# Side-chain swaps in a nanobody against a PH domain-containing protein

The target is a PH (Pleckstrin Homology) domain-containing protein from Actinocrispum wychmicini.

Target sequence: MLGDVVLGTILLIVILSRRSYHASGPLVIDADGIRWNTGGHDRGIRWDSVQRVRLTGSGIGARIIVWYQPGITPPKPTRRGPYDSYVLLQPAALFGRGPYQPVNEHVRQALAAFAGDKYTQ

Starting nanobody, numbered sequentially rather than by an antibody scheme: QVQLQESGGGLVQTGGSLRLSCKASGRTSSIKNMAWSRQAPGKQREFVASISRSDGLAYYSGSVKGRFTVSRDNAKETVYLQMNDLKPEDSAVYYCAASTKILPSRDLSEYDYWGRGTQVTVSS

Folding the sequences together gives this model.
Amino acid sequence: MLGDVVLGTILLIVILSRRSYHASGPLVIDADGIRWNTGGHDRGIRWDSVQRVRLTGSGIGARIIVWYQPGITPPKPTRRGPYDSYVLLQPAALFGRGPYQPVNEHVRQALAAFAGDKYTQ
Amino acid sequence: QVQLQESGGGLVQTGGSLRLSCKASGRTSSIKNMAWSRQAPGKQREFVASISRSDGLAYYSGSVKGRFTVSRDNAKETVYLQMNDLKPEDSAVYYCAASTKILPSRDLSEYDYWGRGTQVTVSS
């Protein structure tokens, strides 16, 4: 199981999916927003609720952090990040295997493709 | 398959407070998001607030932000709307709604289940 296999796996194709009804897997980033599952619970946020989004950190510790639009009350329990951000999720943790660089790079590509000017870095 | 029952409406003076409740029954495990809307006579129904059942992510319309608070008690299958600093323009029938879609929405057409409503009247 090497980086080339992880890079081409079907799980990472879901990150770049453009259709919400057809997306499956632990993490979907598409034109509608971000969806993921934690502990059997489906979670999601639309882009219109996000002011800014970044992927911060590296390796298995990398995290998607967000700044919410005004009028949004963050999820509970609340997990704060740097610069008054909130931690949304850790991409590597959702796949249940060890840390893989391709997951983080595919997340960056998906954010660049779908988050518009809300994505910096 | 999902029934929603609102309660807690009434008559209150300007500046007063009310707390609305919405109890869900039936196939409630499929519900992902719940919302409050309201409709005044002669006006279109409008979005008020929403809350995610899984993590409490909440959104408020601009007209109620800072005055209203939506909350949930998943053990009771109940969502609440705490309404403070009430104004005459808040007078309306308030409806509870529920959606099976993962992404929360301020678009009322995304909500599959609706309650019968509870009247809120704010006197000047």

All structures and effects on binding described here are computational predictions, not measurements.

1. Problem: The binder's Met34, in CDR1, has no steady target contact, while Ala58, in CDR2, hydrogen bonds backbone to backbone with target Thr73. How is predicted binding affected by serine in place of each? Solution: Positively, and this variant becomes the baseline for further swaps. Ser34 also lacks a steady contact, and Ser58 keeps the backbone bond. The contacts do not explain the gain, and neither swap can take sole credit.

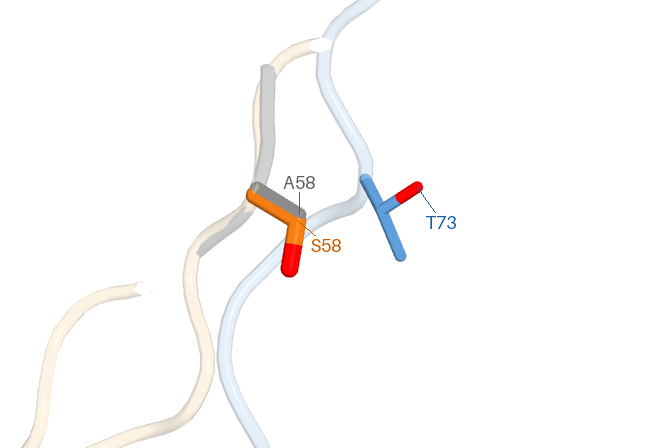
Serine in place of Ala58 near target Thr73, with the old side chain gray, the new one orange and the target blue. These views use one predicted model apiece and draw its polar contacts as dashes; a bond that most other predictions lack is treated as absent in the text.

2. Problem: Ile102, in CDR3, rests against target Arg35, Asp42 and Arg43. Which direction does predicted binding move with phenylalanine in its place? Solution: Sharply downward, so the baseline stands. No reliable bound arrangement emerges. Both residues are hydrophobic, which suggests that shape matters here, at least with the present neighbors.

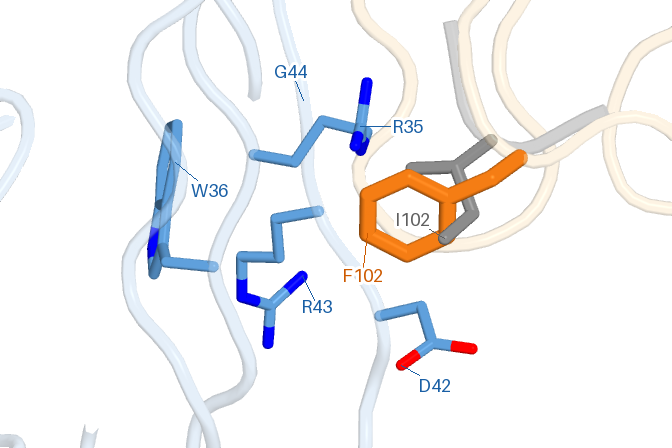
Phenylalanine in place of Ile102, near target Arg35, Asp42 and Arg43.

3. Problem: Asp55, in CDR2, forms a salt bridge with target Arg43, lies against target Pro75 and shares a backbone hydrogen bond with target Lys76. Would a variant with leucine in its place be expected to bind less well than the baseline? Solution: Yes, far less well, and Asp55 stays. The binder's position becomes uncertain. Leucine is roughly similar in shape but uncharged, so losing the salt bridge is a likely cause.

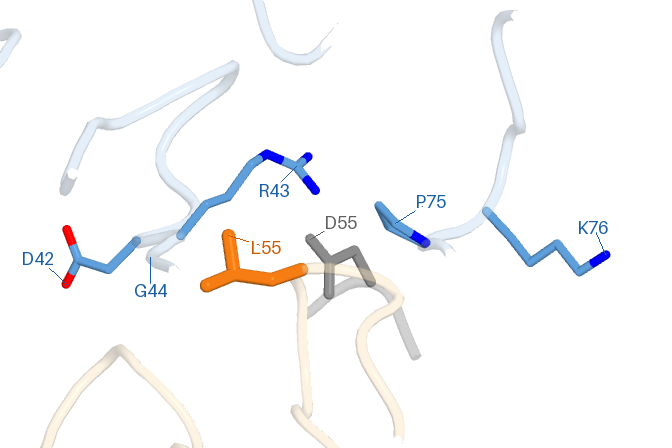
Leucine in place of Asp55, overlaid on the earlier pose near target Arg43, Pro75 and Lys76.

4. Problem: Tyr59, in CDR2, sits against target Gly71 and Ile72. Say whether asparagine in its place raises predicted binding. Solution: It does, and Asn59 joins the baseline. It keeps the contact with target Ile72, while the binder's Arg106 loses its salt bridge and hydrogen bond to target Asp48. The ring appears dispensable, though these contacts do not account for the improvement.

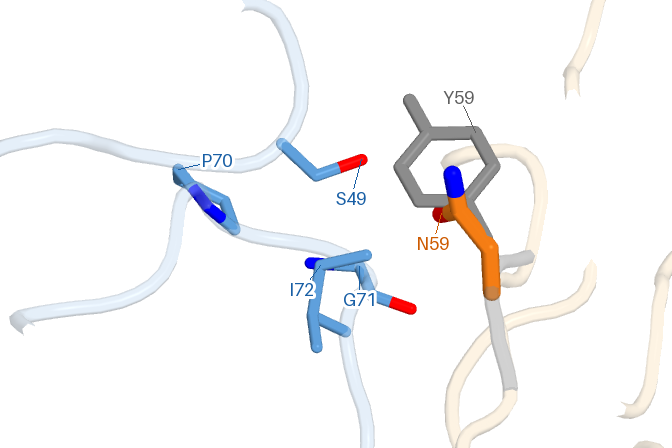
Asparagine in place of Tyr59, near target Gly71 and Ile72.

5. Problem: Ser54, in CDR2, hydrogen bonds to the backbone of target Asp42, and the binder's Ile102 touches target Arg35, Asp42 and Arg43. How is modelled binding affected by phenylalanine in place of Ser54 and proline in place of Ile102? Solution: Very negatively, and both swaps are dropped. There is no dependable complex to inspect. Phenylalanine may crowd the site or proline may distort CDR3, but their effects cannot be separated.

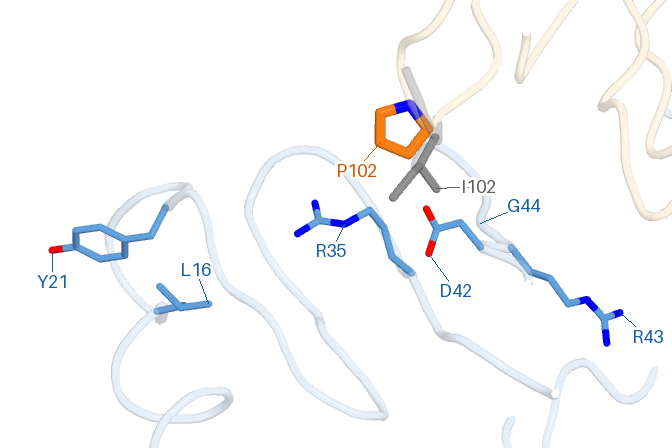
Proline in place of Ile102, near target Arg35, Asp42 and Arg43.

6. Problem: The binder's Asn59 leans on target Ile72. Which direction does computed binding move with glycine in its place? Solution: Downward, so Asn59 remains. Gly59 only grazes target Gly71 and Ile72, and the binder's Leu57 trades contact with target Tyr68 for target Ile45. Removing the side chain probably costs packing and may loosen the loop.

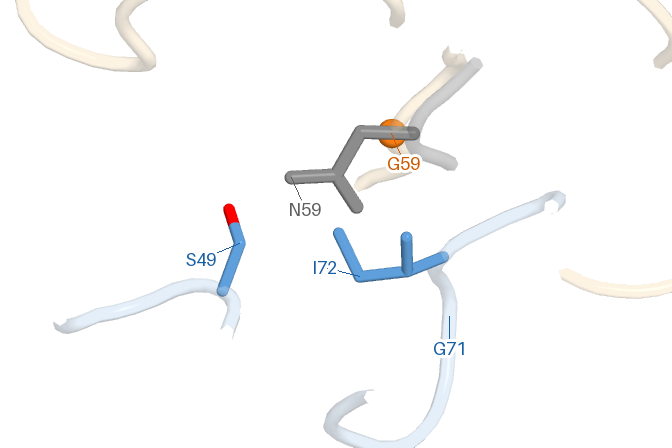
Glycine in place of Asn59, near target Ser49, Gly71 and Ile72.

7. Problem: In CDR2, Ser54 and Ser58 hydrogen bond to the target's backbone at Asp42 and Thr73 respectively, while Gly56 brushes target Thr73, Pro74 and Pro75. Would asparagine in place of Ser54, phenylalanine in place of Gly56 and glycine in place of Ser58 weaken predicted binding? Solution: Yes, greatly, and the baseline holds. The variant cannot be placed with confidence. Removing one glycine and adding another might reshape CDR2, although no single swap can be blamed.

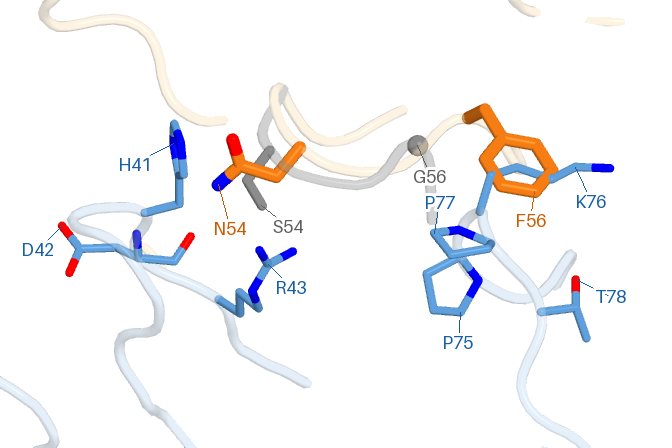
Asparagine in place of Ser54 and phenylalanine in place of Gly56, overlaid on the earlier pose near target Asp42 and Pro75.

8. Problem: The binder's Asp55 engages target Arg43, Pro75 and Lys76, its Gly56 skims target Thr73 through Pro75, and its Asn59 touches target Ile72. Say whether phenylalanine in place of Asp55, alanine in place of Gly56 and leucine in place of Asn59 raise predicted binding. Solution: They don't; they lower it steeply, and none is kept. The docking is unresolved. Losing the charge that pairs with target Arg43 could be enough, though the other swaps may contribute.

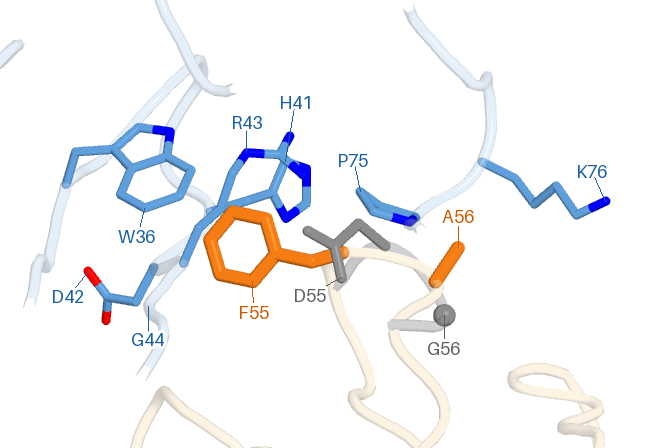
Phenylalanine in place of Asp55 and alanine in place of Gly56, overlaid on the earlier pose near target Arg43 and Pro75.

9. Problem: The binder's Ile102 lies against target Arg35, Asp42 and Arg43. How is predicted binding affected by tryptophan in its place? Solution: Very negatively, so the baseline is unchanged. No trustworthy binding position is found. The interface in this baseline seems unable to accommodate the larger side chain.

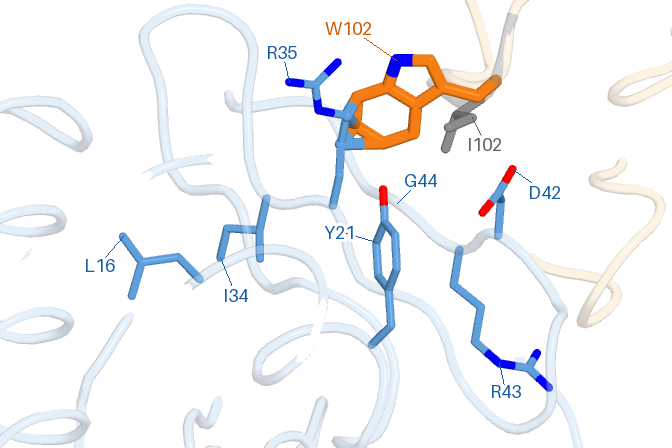
Tryptophan in place of Ile102, near target Arg35, Asp42 and Arg43.

10. Problem: The binder's Lys32, in CDR1, makes a salt bridge with target Asp42. Which direction does modelled binding move with arginine in its place? Solution: Nowhere; it stays about flat, and the baseline keeps lysine. Arginine makes the same salt bridge, suggesting that either positive side chain can serve.

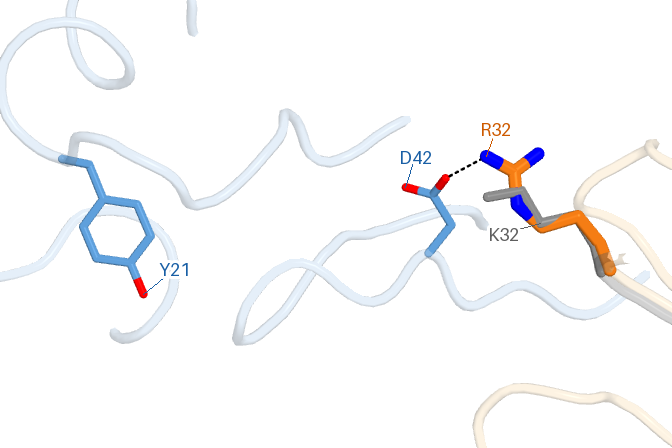
Arginine in place of Lys32, near target Tyr21 and Asp42.

11. Problem: The binder's Ser58 shares a backbone hydrogen bond with target Thr73. Would a variant with tyrosine in its place be expected to bind less well than the baseline? Solution: Yes, much less well, and serine stays. The complex is no longer well defined. Alanine and serine both support the bond, so a bulky ring may keep the backbones from lining up.

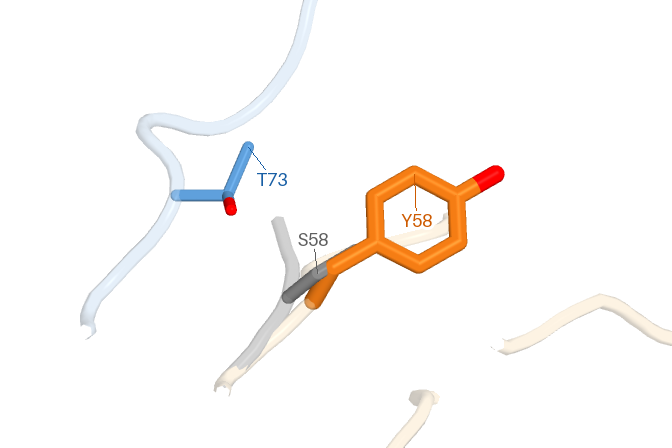
Tyrosine in place of Ser58, near target Thr73.

12. Problem: The binder's Asp55 pairs its charge with target Arg43 and also meets target Pro75 and Lys76. Say whether valine in its place raises computed binding. Solution: It doesn't; it lowers it sharply, and aspartate is retained. The binder finds no convincing position. Like leucine and phenylalanine, valine cannot form a salt bridge, which again points to the negative charge.

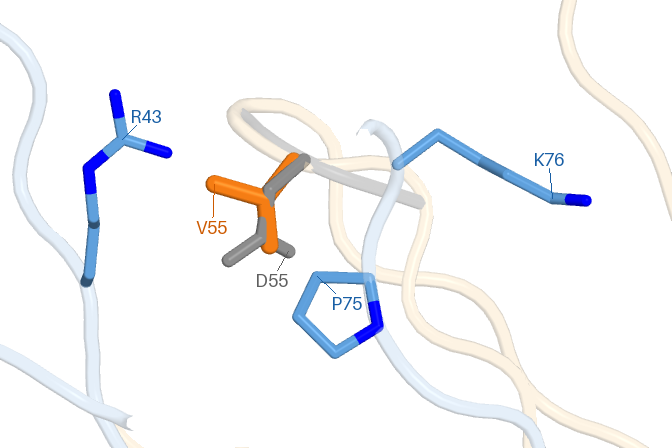
Valine in place of Asp55, overlaid on the earlier pose near target Arg43, Pro75 and Lys76.

13. Problem: The binder's Lys32 pairs with target Asp42, and Leu103, in CDR3, nestles among target Asp32, Arg35, Gly44, Ile45 and Arg46. How is predicted binding affected by tyrosine in place of Lys32 and proline in place of Leu103? Solution: Very negatively, and neither is adopted. The new contacts are too uncertain to read. Tyrosine removes a charge, while proline offers less surface and constrains the backbone; either could be responsible.

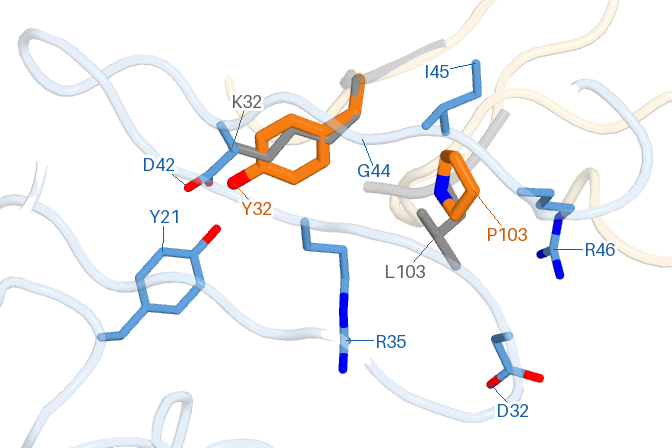
Proline in place of Leu103 and tyrosine in place of Lys32, overlaid on the earlier pose near target Asp42, Ile45 and Arg46.

14. Problem: The binder's Lys32 forms a salt bridge with target Asp42, its Ser54 bonds to that residue's backbone, and its Ile102 touches target Arg35, Asp42 and Arg43. Which direction does predicted binding move with arginine in place of Lys32, alanine in place of Ser54 and tryptophan in place of Ile102? Solution: Upward, and all three enter the baseline. Arg32 keeps the salt bridge and also presses against target Asp42. Ala54 gives up the hydrogen bond and fits against target His41 and Arg43. Trp102 lies on target Arg35, Trp36 and Asp42 and hydrogen bonds to the backbone of target Arg43. The binder's Leu57 also gains contact with target Ile45. Since arginine alone is neutral and tryptophan alone is strongly unfavorable, the swaps appear to cooperate. Perhaps the smaller alanine lets the loops settle so that tryptophan fits, but no variant tests alanine alone.

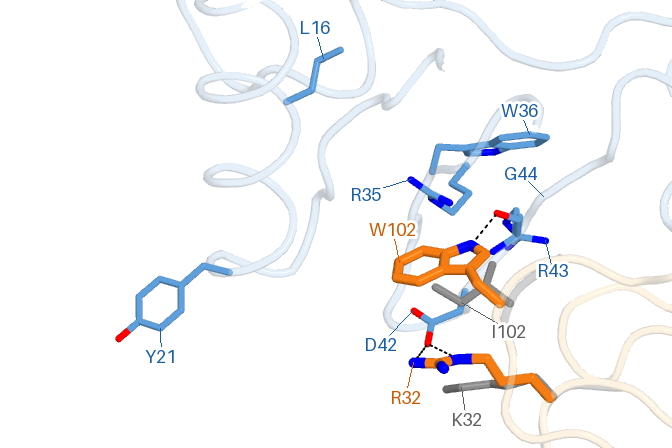
Tryptophan in place of Ile102 and arginine in place of Lys32, near target Arg35, Trp36, Asp42 and Arg43.

15. Problem: Glu110, in CDR3, forms a salt bridge with target Arg46. Would a variant with tyrosine in its place be expected to bind less well than the baseline? Solution: Yes, far less well, so Glu110 stays. How the variant would sit on the target is unclear. Neutral tyrosine cannot balance arginine's charge, which probably explains the loss.

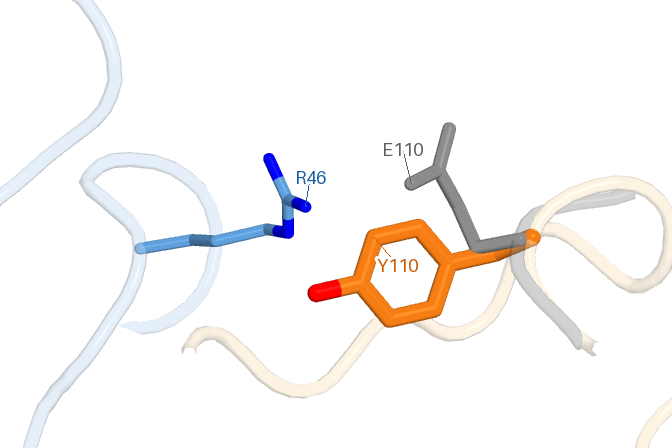
Tyrosine in place of Glu110, overlaid on the earlier pose near target Arg46.

16. Problem: The binder's Arg32 pairs with target Asp42, its Ser58 bonds to target Thr73, and its Leu103 contacts target Asp32, Arg35 and Gly44 through Arg46. Say whether leucine in place of Arg32, alanine in place of Ser58 and tryptophan in place of Leu103 raise modelled binding. Solution: They don't; they lower it greatly, and the baseline stands. No credible complex results. Alanine supports the backbone bond in the starting design, so the lost charge and the added bulk at binder position 103 are likelier causes.

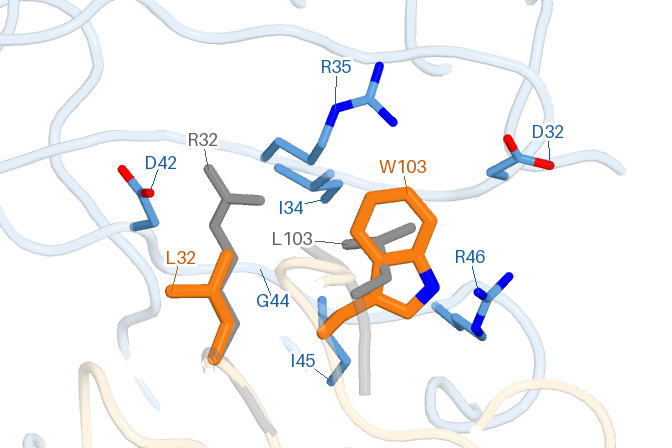
Tryptophan in place of Leu103 and leucine in place of Arg32, overlaid on the earlier pose near target Arg35, Asp42 and Arg46.

17. Problem: The binder's Arg32 holds target Asp42 through packing and a salt bridge, while Ser105, in CDR3, touches target Arg46. How is computed binding affected by asparagine in place of Arg32 and threonine in place of Ser105? Solution: Very negatively, and both are discarded. The binding geometry is left in doubt. Short, neutral asparagine cannot preserve the salt bridge, though threonine's extra methyl group might also interfere.

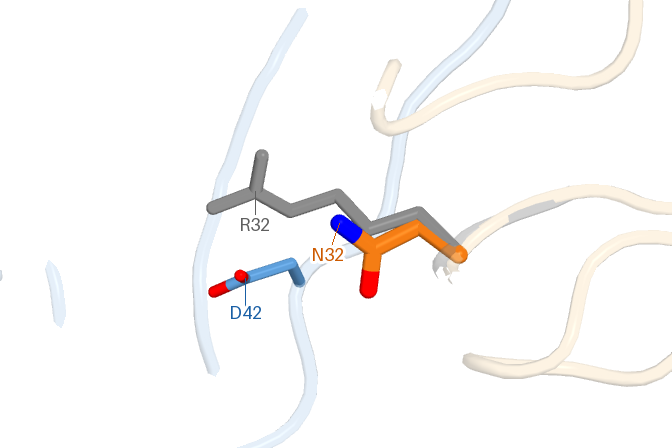
Asparagine in place of Arg32, overlaid on the earlier pose near target Asp42.

18. Problem: The binder's Trp102 rests on target Arg35, Trp36 and Asp42 and bonds to the backbone of target Arg43. Its neighbor Leu103 meets target Asp32, Arg35 and Gly44 through Arg46. Which direction does predicted binding move with phenylalanine in place of each? Solution: Steeply downward, so neither swap is carried forward. The binder's placement is unreliable. Phenylalanine lacks tryptophan's hydrogen-bonding ring nitrogen and is bulkier than leucine, so either position may suffer.

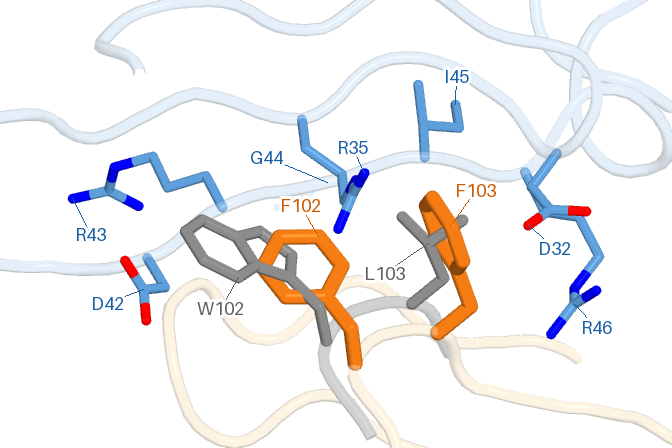
Phenylalanine in place of both Trp102 and Leu103, near target Arg35, Arg43 and Arg46.

The best design overall is variant 14, which has a confidently modelled interface and is predicted to bind far better than the start. It carries Ser34 and Ser58 from variant 1, Asn59 from variant 4, and its own Arg32, Ala54 and Trp102.

Final sequence: QVQLQESGGGLVQTGGSLRLSCKASGRTSSIRNSAWSRQAPGKQREFVASISRADGLSNYSGSVKGRFTVSRDNAKETVYLQMNDLKPEDSAVYYCAASTKWLPSRDLSEYDYWGRGTQVTVSS

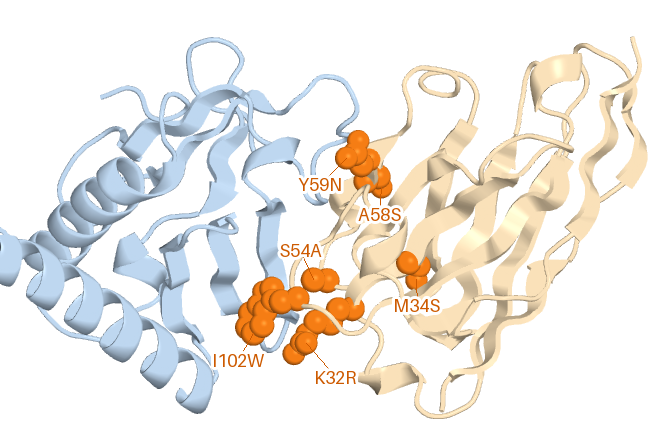
The final complex, with the target pale blue, the binder pale orange and side chains that differ from the start as orange spheres.

Against this target, the predictions favor matching charges: arginine or lysine at binder position 32 for target Asp42, aspartate at 55 for target Arg43, and glutamate at 110 for target Arg46. Every variant that removes one of these charges fares far worse, although the loss at 32 is never tested alone.

In CDR3, they favor Leu103 against target Gly44 through Arg46, with the binder's Pro104 and Ser105 also engaging that arginine. Tryptophan at binder position 102 offers packing and a hydrogen bond, but is favored only in the variant that also brings Arg32 and Ala54.

In CDR2, they favor compact side chains: alanine or serine at 54 and 58, and asparagine over tyrosine or glycine at 59. Leu57 supplies hydrophobic contact with target Ile45, Tyr68, Pro74 and Pro75. The backbones of the binder's Asp55, Ser58 and framework Tyr60 bond to the target loop from Gly71 to Lys76, which framework Lys65 also grips.

The predictions argue against neutralizing the salt bridges, putting tyrosine at binder position 58, or adding an aromatic ring at 102 on its own. Larger residues at 54, 56 or 103 and proline at 102 or 103 also look risky, though that evidence comes only from combined swaps.